The target is 50S ribosomal protein L22 from Holospora: MDEKKKVHACWRMIRISPQKLGVIVSCLRGKSLKNAVKILDGMRKSIAPDVKKFLISAKSNAVNNFQLNPDALHVSEISVGKNMVLRRRHIGGRSHSGEIRKPFSQVRVVLEEK

The starting antibody Fv, numbered sequentially along each chain: VH: QVQLVQSGAEVKKPGSSVKVSCKASGGTLSSFAISWVRQAPGQGLEWMGWIAPSYRTTNYAQKFQGRVIITADESSNTAYMELNSLKSEDTAVYYCAKAKYWYDMNTGRPLLETLAIWGQGTMVTVSS VL: DIVLTQTPLSLPVSLGDQASISCRSSQSLLYDNGFTELHWYLQKPGQSPKLLIYKVSDRASGVPDRFSGSGSGTDFTLKISRVEAEDLGVYFCSQTSDDSSVTFGAGTKLELK

The two are predicted to dock like this:
Amino acid sequence: MDEKKKVHACWRMIRISPQKLGVIVSCLRGKSLKNAVKILDGMRKSIAPDVKKFLISAKSNAVNNFQLNPDALHVSEISVGKNMVLRRRHIGGRSHSGEIRKPFSQVRVVLEEK
Amino acid sequence: QVQLVQSGAEVKKPGSSVKVSCKASGGTLSSFAISWVRQAPGQGLEWMGWIAPSYRTTNYAQKFQGRVIITADESSNTAYMELNSLKSEDTAVYYCAKAKYWYDMNTGRPLLETLAIWGQGTMVTVSS
Amino acid sequence: DIVLTQTPLSLPVSLGDQASISCRSSQSLLYDNGFTELHWYLQKPGQSPKLLIYKVSDRASGVPDRFSGSGSGTDFTLKISRVEAEDLGVYFCSQTSDDSSVTFGAGTKLELK
């Protein structure tokens, strides 16, 4: 079978650590898109509704731009990456002791018909 | 696994046009973007533009805007680059390359990542 | 326009040497969107370019561990820990901007002394 019918989408600049986000997305890997949404609806994590919005947007991309069947979509791959680090100085701090790095995250998803 | 095979070398006169083809095999053209890059003899690489067929989107380098037309024919699994009003400075090897892209939910546009798979190149010589 | 400046333009080496190639961007590649799409390609004589390193530091499939990439912001480096004959050729850095335009550095020719 030729390489086809995979839709790659990403969501960037997410203000949560990659470790925390990784826990959430690991539950979604390999699931049908419908089940992935149900899993997120049952979570009590504050970022879960935003992950759901991302998956729904990726679904719309797959349907509208690739004419895929929304009922057949699966999360074949989903991963979290580190985007960038914001630097923040403490009041009265020096560069050695005053910088705080806050990680941003990204989520990459691959949707595939099954 | 995807392979890109380009059309053969061409010799052109100044003022004419060239249309180079790039046929994909081992993958469906609509699943990725095709980027066009040229290299004049002894020179570096120069990006010309890309096409993302599924989004019906092209992006052209400013230098080539108005002279280059990049198209795709999904039925033949082939992308094309047409360069008009040729000058001797357009003598170069023209490459097509598969660009993996991600649909960026932040901007709603394709975000190209890398040029992982390259065609063999097409020498275009412009001489009088 | 984002300009990538590579140094050196020519790097003569002996086999087994460590090699280091610099790529400097005219603008920070650390965008608000958090991506740094800085990549390295190797072009051997008579061949098409091949992807070597992507996203600053990730090795492409089949690329040996002796290749490493690093850097952030405006300053990026490709290192080869032990140069082998198959590594000879021209190295290009490349960037993809957040408006999807692409630029290349001028290239660094890695060649035998």

All structures and outcomes here are computed by structure prediction, not measured, and real binding may differ.

## Trial 1

VH Ser54→Trp + VH Tyr103→Phe is computed to be unfavorable against the starting design. Ser54, in CDR-H2, rests against target Phe66, while Tyr103, in CDR-H3, makes backbone hydrogen bonds to target His8 and Cys10 and touches Ala9 and Asn61. Phenylalanine could keep those bonds, so tryptophan's bulk is a suspect, but the variant cannot be placed reliably enough to tell.

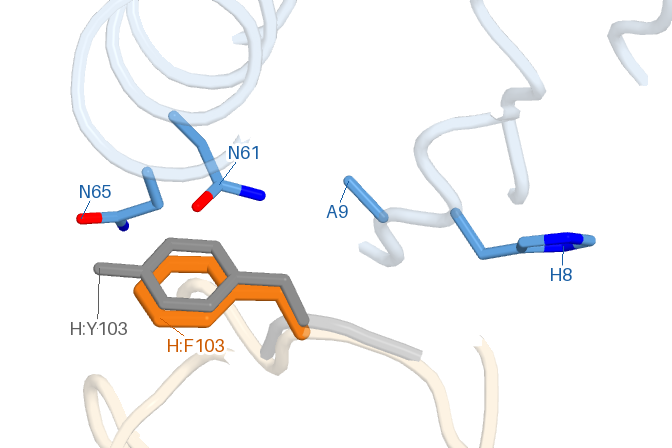
VH Tyr103→Phe, old side chain gray and new orange, with target His8, Ala9, Asn61 and Asn65 in blue. Throughout, dashed lines are the polar contacts of just the one model drawn; only those that persist from model to model count as bonds in the text.

## Trial 2

VL Tyr31→Leu + VL Phe35→Leu is also computed to be unfavorable. In the starting design these CDR-L1 rings are peripheral: Tyr31 has no consistent partner, and Phe35 only grazes target Gln106 and Arg108. Such sparse contacts do not explain the loss, and the variant's position is uncertain.

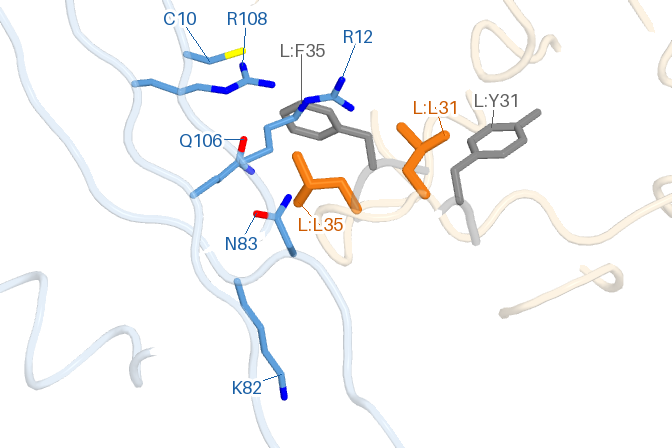
VL Tyr31→Leu + VL Phe35→Leu overlaid on the earlier pose, with target Arg12, Asn83, Gln106 and Arg108.

## Trial 3

The computed effect of VH Gly26→Ala + VH Asp104→Asn is unfavorable. Gly26, in CDR-H1, brushes target Glu3, while Asp104, in CDR-H3, touches Cys10 and forms a salt bridge with Arg12. Asparagine keeps the shape but gives up the charge, a plausible cost, although no dependable model of the complex emerges.

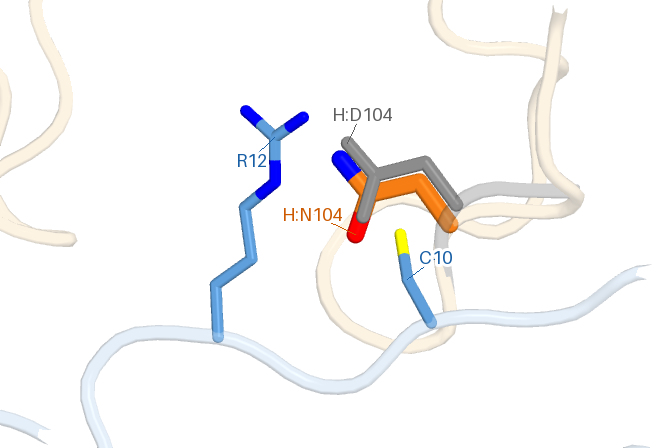
VH Asp104→Asn with target Cys10 and Arg12.

## Trial 4

With VH Tyr55→Trp + VH Lys100→Thr, the computed change is unfavorable. Tyr55 hydrogen-bonds to target Asn61 and lies against Asn65 and Phe66, all helical residues, whereas Lys100 only skims His8. A larger ring without the hydroxyl may fit this helix poorly, but the new contacts are unresolved.

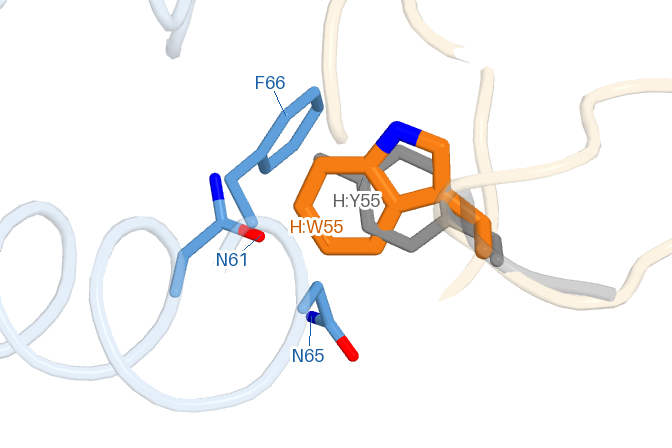
VH Tyr55→Trp overlaid on the earlier pose, with target Asn61, Asn65 and Phe66.

## Trial 5

VH Ser54→Gln + VH Trp102→Tyr + VH Asn106→Tyr is computed to be unfavorable, so the starting design remains the current lead. Trp102 covers target His8, Ala9, Cys10, Arg108 and Val110, and Asn106 hydrogen-bonds to the backbone of Arg12. Both are altered, along with the small residue beside target Phe66, and with no trustworthy placement the effects cannot be separated.

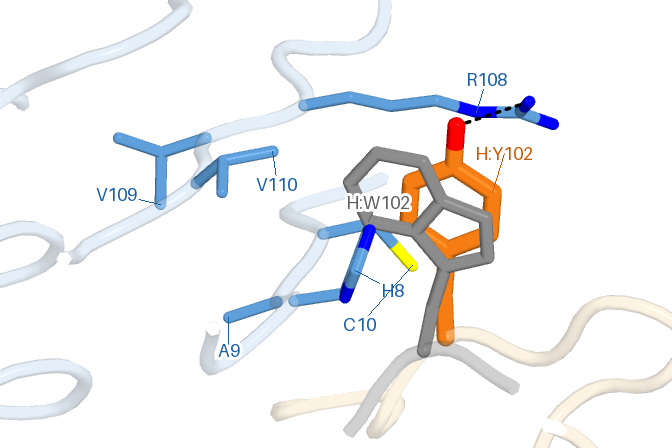
VH Trp102→Tyr with target His8, Ala9, Cys10, Arg108 and Val110.

## Trial 6

VH Trp102→Tyr + VH Met105→Tyr + VH Thr114→Glu is computed to be favorable and becomes the current lead. Tyr105 keeps methionine's backbone bond to target Cys10 and its contacts with Phe54 and Ser57, and now leans on Trp11 instead of Cys10. An aromatic ring plausibly suits this site between strand and helix.

Tyr102 covers less than tryptophan did, just target His8 and Cys10, and position 114 stays clear of the target. Nearby, VH Tyr103 gains a hydrogen bond to target Ser57, while VH Asp104 loses touch with Cys10.

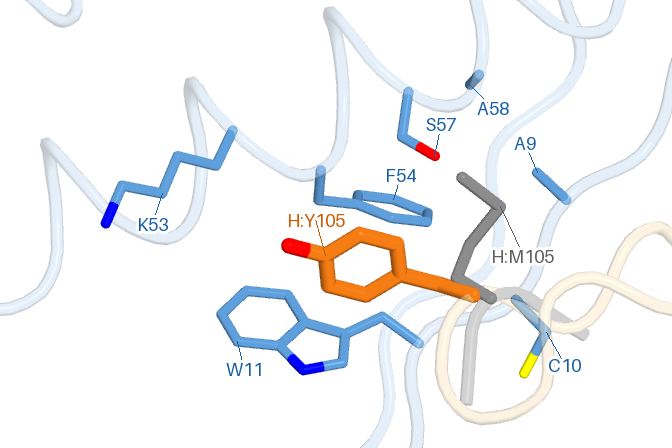
VH Met105→Tyr with target Cys10, Trp11, Phe54 and Ser57.

## Trial 7

Against this new lead, VH Tyr101→Phe + VH Tyr102→Gly is computed to be unfavorable. Tyr101 meets target Phe66, and Tyr102 lies over His8 and Cys10. Glycine removes that cover and may loosen CDR-H3, though the variant's pose is too uncertain to confirm it.

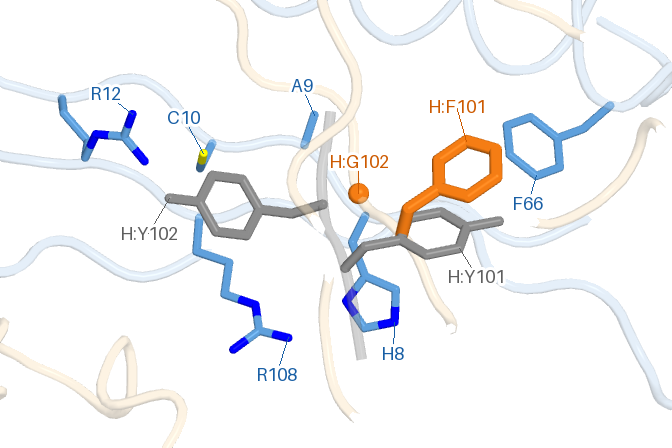
VH Tyr101→Phe + VH Tyr102→Gly with target His8, Cys10 and Phe66.

## Trial 8

An unfavorable result is computed for VH Ser54→Val + VH Tyr105→Phe. Valine brings a branched side chain next to target Phe66, and phenylalanine removes the hydroxyl from the ring beside Trp11, Phe54 and Ser57. The variant has no well-defined placement, and either mutation could be responsible.

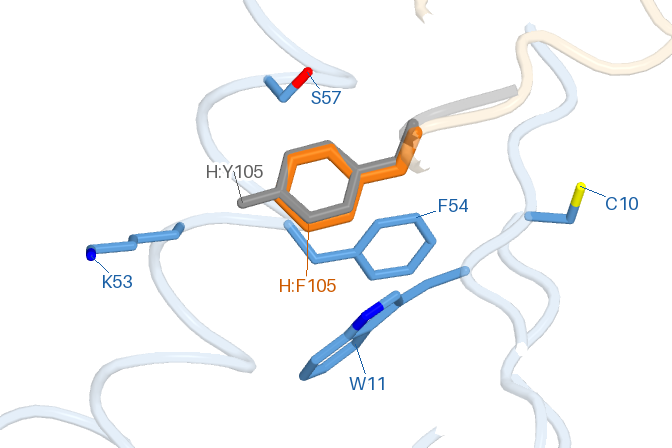
VH Tyr105→Phe with target Trp11, Phe54 and Ser57.

## Trial 9

VH Ser54→Tyr + VH Glu113→Leu is computed to be strongly unfavorable. Leucine cannot maintain Glu113's salt bridge with target Arg108, and tyrosine again enlarges the residue facing Phe66. Lost charge pairing and crowding may both contribute, but the complex is not modelled with confidence.

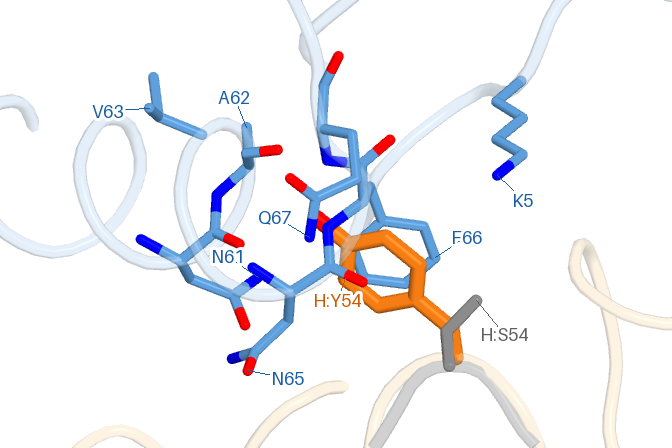
VH Ser54→Tyr overlaid on the earlier pose, with target Asn61, Asn65 and Phe66.

## Trial 10

For VH Tyr105→Trp + VL Phe35→Tyr, the computed outcome is unfavorable. VL Phe35 by now sits against target Gln106 and Arg108, and VH Tyr105 against Trp11, Phe54 and Ser57. Both rings grow, perhaps beyond the room available, though the variant's contacts cannot be read reliably.

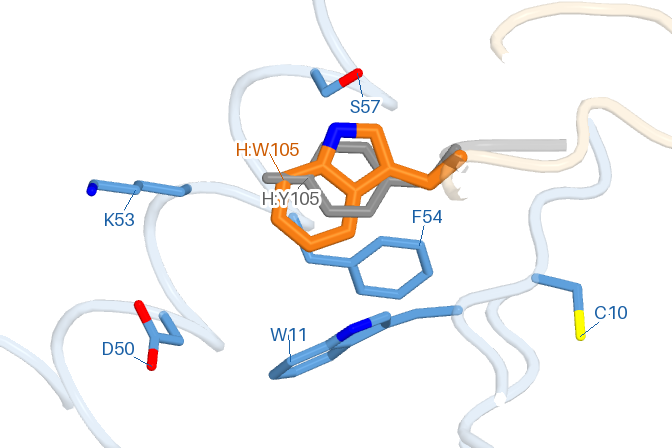
VH Tyr105→Trp with target Trp11, Lys53, Phe54 and Ser57.

## Trial 11

VH Ser31→Asn + VH Pro53→Arg + VH Ser54→Ala is computed to be favorable, and all three are carried forward. Asn31, in CDR-H1, settles against target Lys5, which serine hardly reached. Position 53 has no steady partner before or after. Ala54 keeps the contact with target Phe66, where a small nonpolar group makes chemical sense. Every larger residue tried at 54 belonged to an unfavorable variant, which suggests limited space, although none was tested alone.

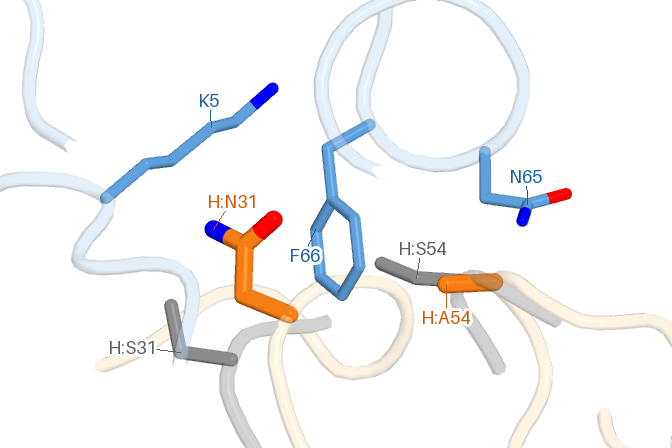
VH Ser31→Asn + VH Ser54→Ala with target Lys5, Asn65 and Phe66.

## Trial 12

The computed effect of VH Tyr105→Leu + VL Tyr31→Glu is markedly unfavorable. Leu105 keeps the backbone bond to target Cys10 and still meets Phe54 and Ser57, but trades Trp11 and Lys53 for Ala9 and Cys10. VH Tyr103 also loses its hold on target Ser57. VL position 31 makes no lasting contact either way, so the visible changes point toward the missing ring at VH 105, without isolating it.

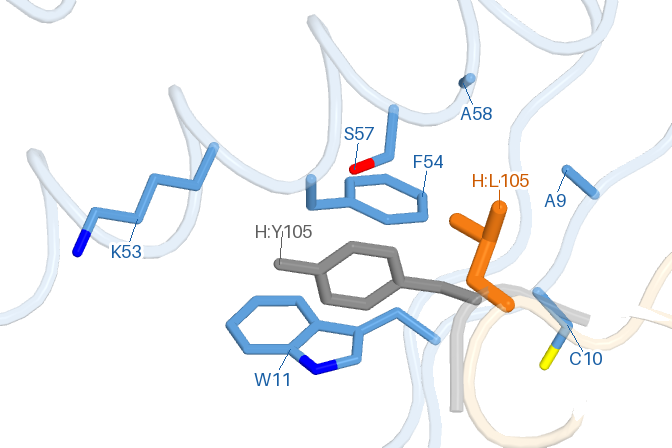
VH Tyr105→Leu with target Ala9, Cys10, Trp11, Phe54 and Ser57.

## Trial 13

VH Tyr101→Pro + VL Asn33→Ser is computed to be favorable, giving a new current lead. Pro101 still grazes target His8 but no longer Phe66, and Ser33 gives up a faint contact with Asn83. The gains are among the neighbors: VH Lys100 comes against target His8, VL Tyr31 reaches Asn83, and VL Asp32 makes a backbone hydrogen bond with Lys82. The mutations may therefore work by shaping their loops, with proline restraining CDR-H3.

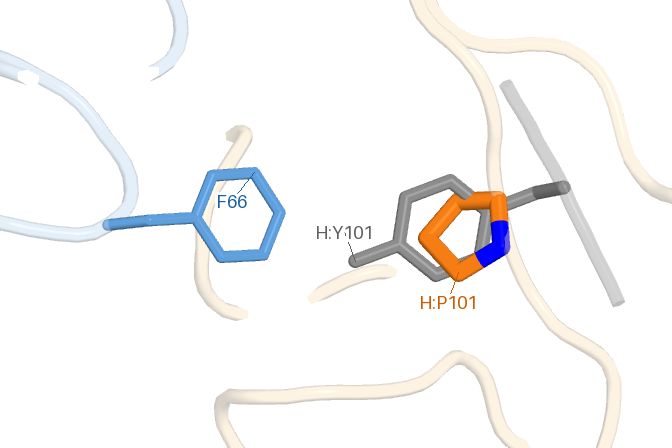
VH Tyr101→Pro with target Phe66.

## Trial 14

VH Tyr105→Phe + VL Asp32→Ser is computed to be unfavorable. Phe105 retains tyrosine's contacts and adds target Lys53. Ser32, however, loses aspartate's hydrogen bonds to the backbone of target Lys82 and only skims Gly81 and Lys82, while VL Tyr31 leaves Asn83. The loosening of CDR-L1 looks the likelier cause, though the missing hydroxyl at VH 105 could also matter.

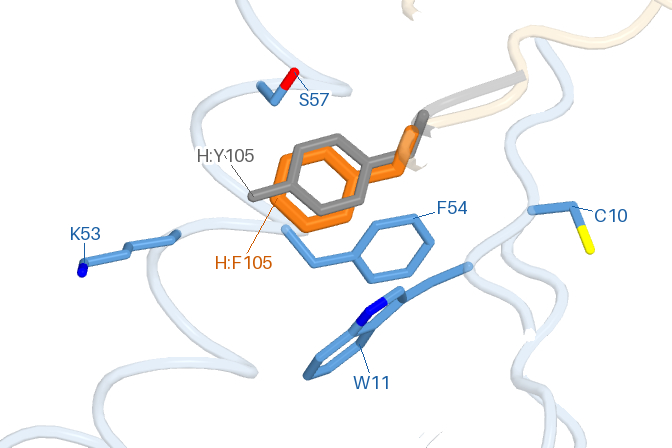
VH Tyr105→Phe with target Trp11, Lys53, Phe54 and Ser57.

## Trial 15

A favorable result is computed for VH Gly27→Ala + VH Tyr103→Leu, and both join the current lead. Leu103 keeps the backbone bonds to target His8 and Cys10 and the contact with Asn61, while giving up Ala9 and the hydrogen bond to Ser57. The main chain thus seems to matter more here than the ring.

Ala27 now brushes target Asp2 and Glu3, and VH Gly26 gains a backbone hydrogen bond with Glu3. This may outweigh the losses, which include VL Tyr31's contact with target Asn83.

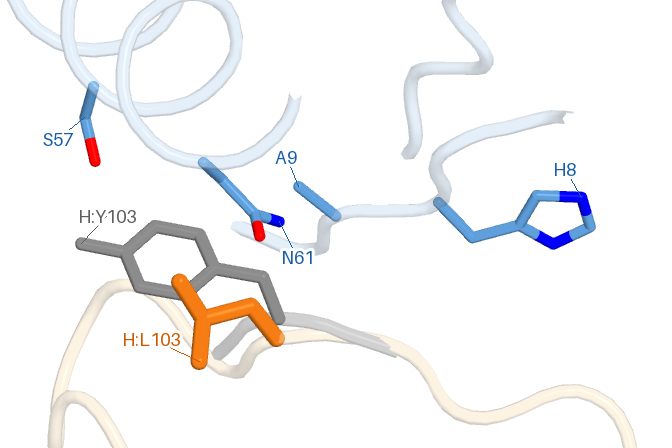
VH Tyr103→Leu with target His8, Ala9, Ser57 and Asn61.

## Trial 16

VH Tyr105→Trp + VL Tyr31→Arg is computed to be strongly unfavorable. Trp105 keeps tyrosine's contacts, adds target Lys53 and hydrogen-bonds to Ser57, and VH Tyr102 and Asp104 also gain contacts. But in the current lead VL Tyr31 hydrogen-bonds to target Arg12 and rests against Gln106, whereas arginine only grazes Asn83, perhaps repelled by this basic surface.

Hydrogen bonds also disappear from VH Lys100 to target Lys6, from VH Glu113 to His8, and from VL Asp32 to Lys82. The local gains apparently cannot offset this wider disruption.

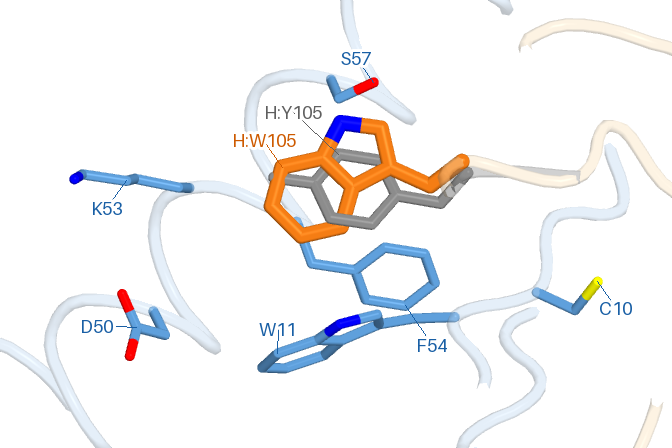
VH Tyr105→Trp with target Trp11, Lys53, Phe54 and Ser57.

## The final design

The best design carries the mutations of trials 6, 11, 13 and 15. It is computed to be far more favorable than the start, with a confidently modelled interface.

Its sequence is: VH: QVQLVQSGAEVKKPGSSVKVSCKASGATLSNFAISWVRQAPGQGLEWMGWIARAYRTTNYAQKFQGRVIITADESSNTAYMELNSLKSEDTAVYYCAKAKPYLDYNTGRPLLEELAIWGQGTMVTVSS VL: DIVLTQTPLSLPVSLGDQASISCRSSQSLLYDSGFTELHWYLQKPGQSPKLLIYKVSDRASGVPDRFSGSGSGTDFTLKISRVEAEDLGVYFCSQTSDDSSVTFGAGTKLELK

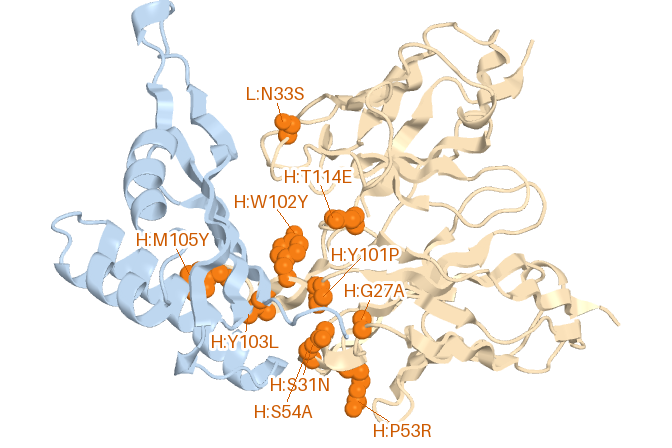
The final complex, target pale blue and binder pale orange, with side chains that differ from the start as orange spheres.

## What the target wants

The predictions favor a CDR-H3 that pairs with the target's strand, through backbone bonds from VH 103 and 105 to His8 and Cys10. Leucine suffices at 103. Tyrosine serves at VH 102, over the strand, and at VH 105, beside target Trp11, Phe54 and Ser57. On the target's helix, they favor VH Tyr55 at Asn61 and a small residue at VH 54 against Phe66.

Around this core, acidic and hydrogen-bonding groups suit the target's basic residues. VH Asp104, VH Asn106 and VL Tyr31 engage Arg12, and VL Asp32 holds Lys82. VL Glu37 and Phe35 meet Arg108, although VL Lys55 leaves a like charge nearby. VH Glu113 ends up bonded to target His8, while VH Gly26, Lys98, Asn31 and Lys100 secure the N-terminal segment at Glu3, Lys5 and Lys6.

The predictions weigh against enlarging VH 54, putting glycine at VH 102, replacing VH Tyr105 or VL Tyr31, and removing the acids at VH 104, VH 113 or VL 32. Each of these came with other mutations, so the individual preferences remain inferences.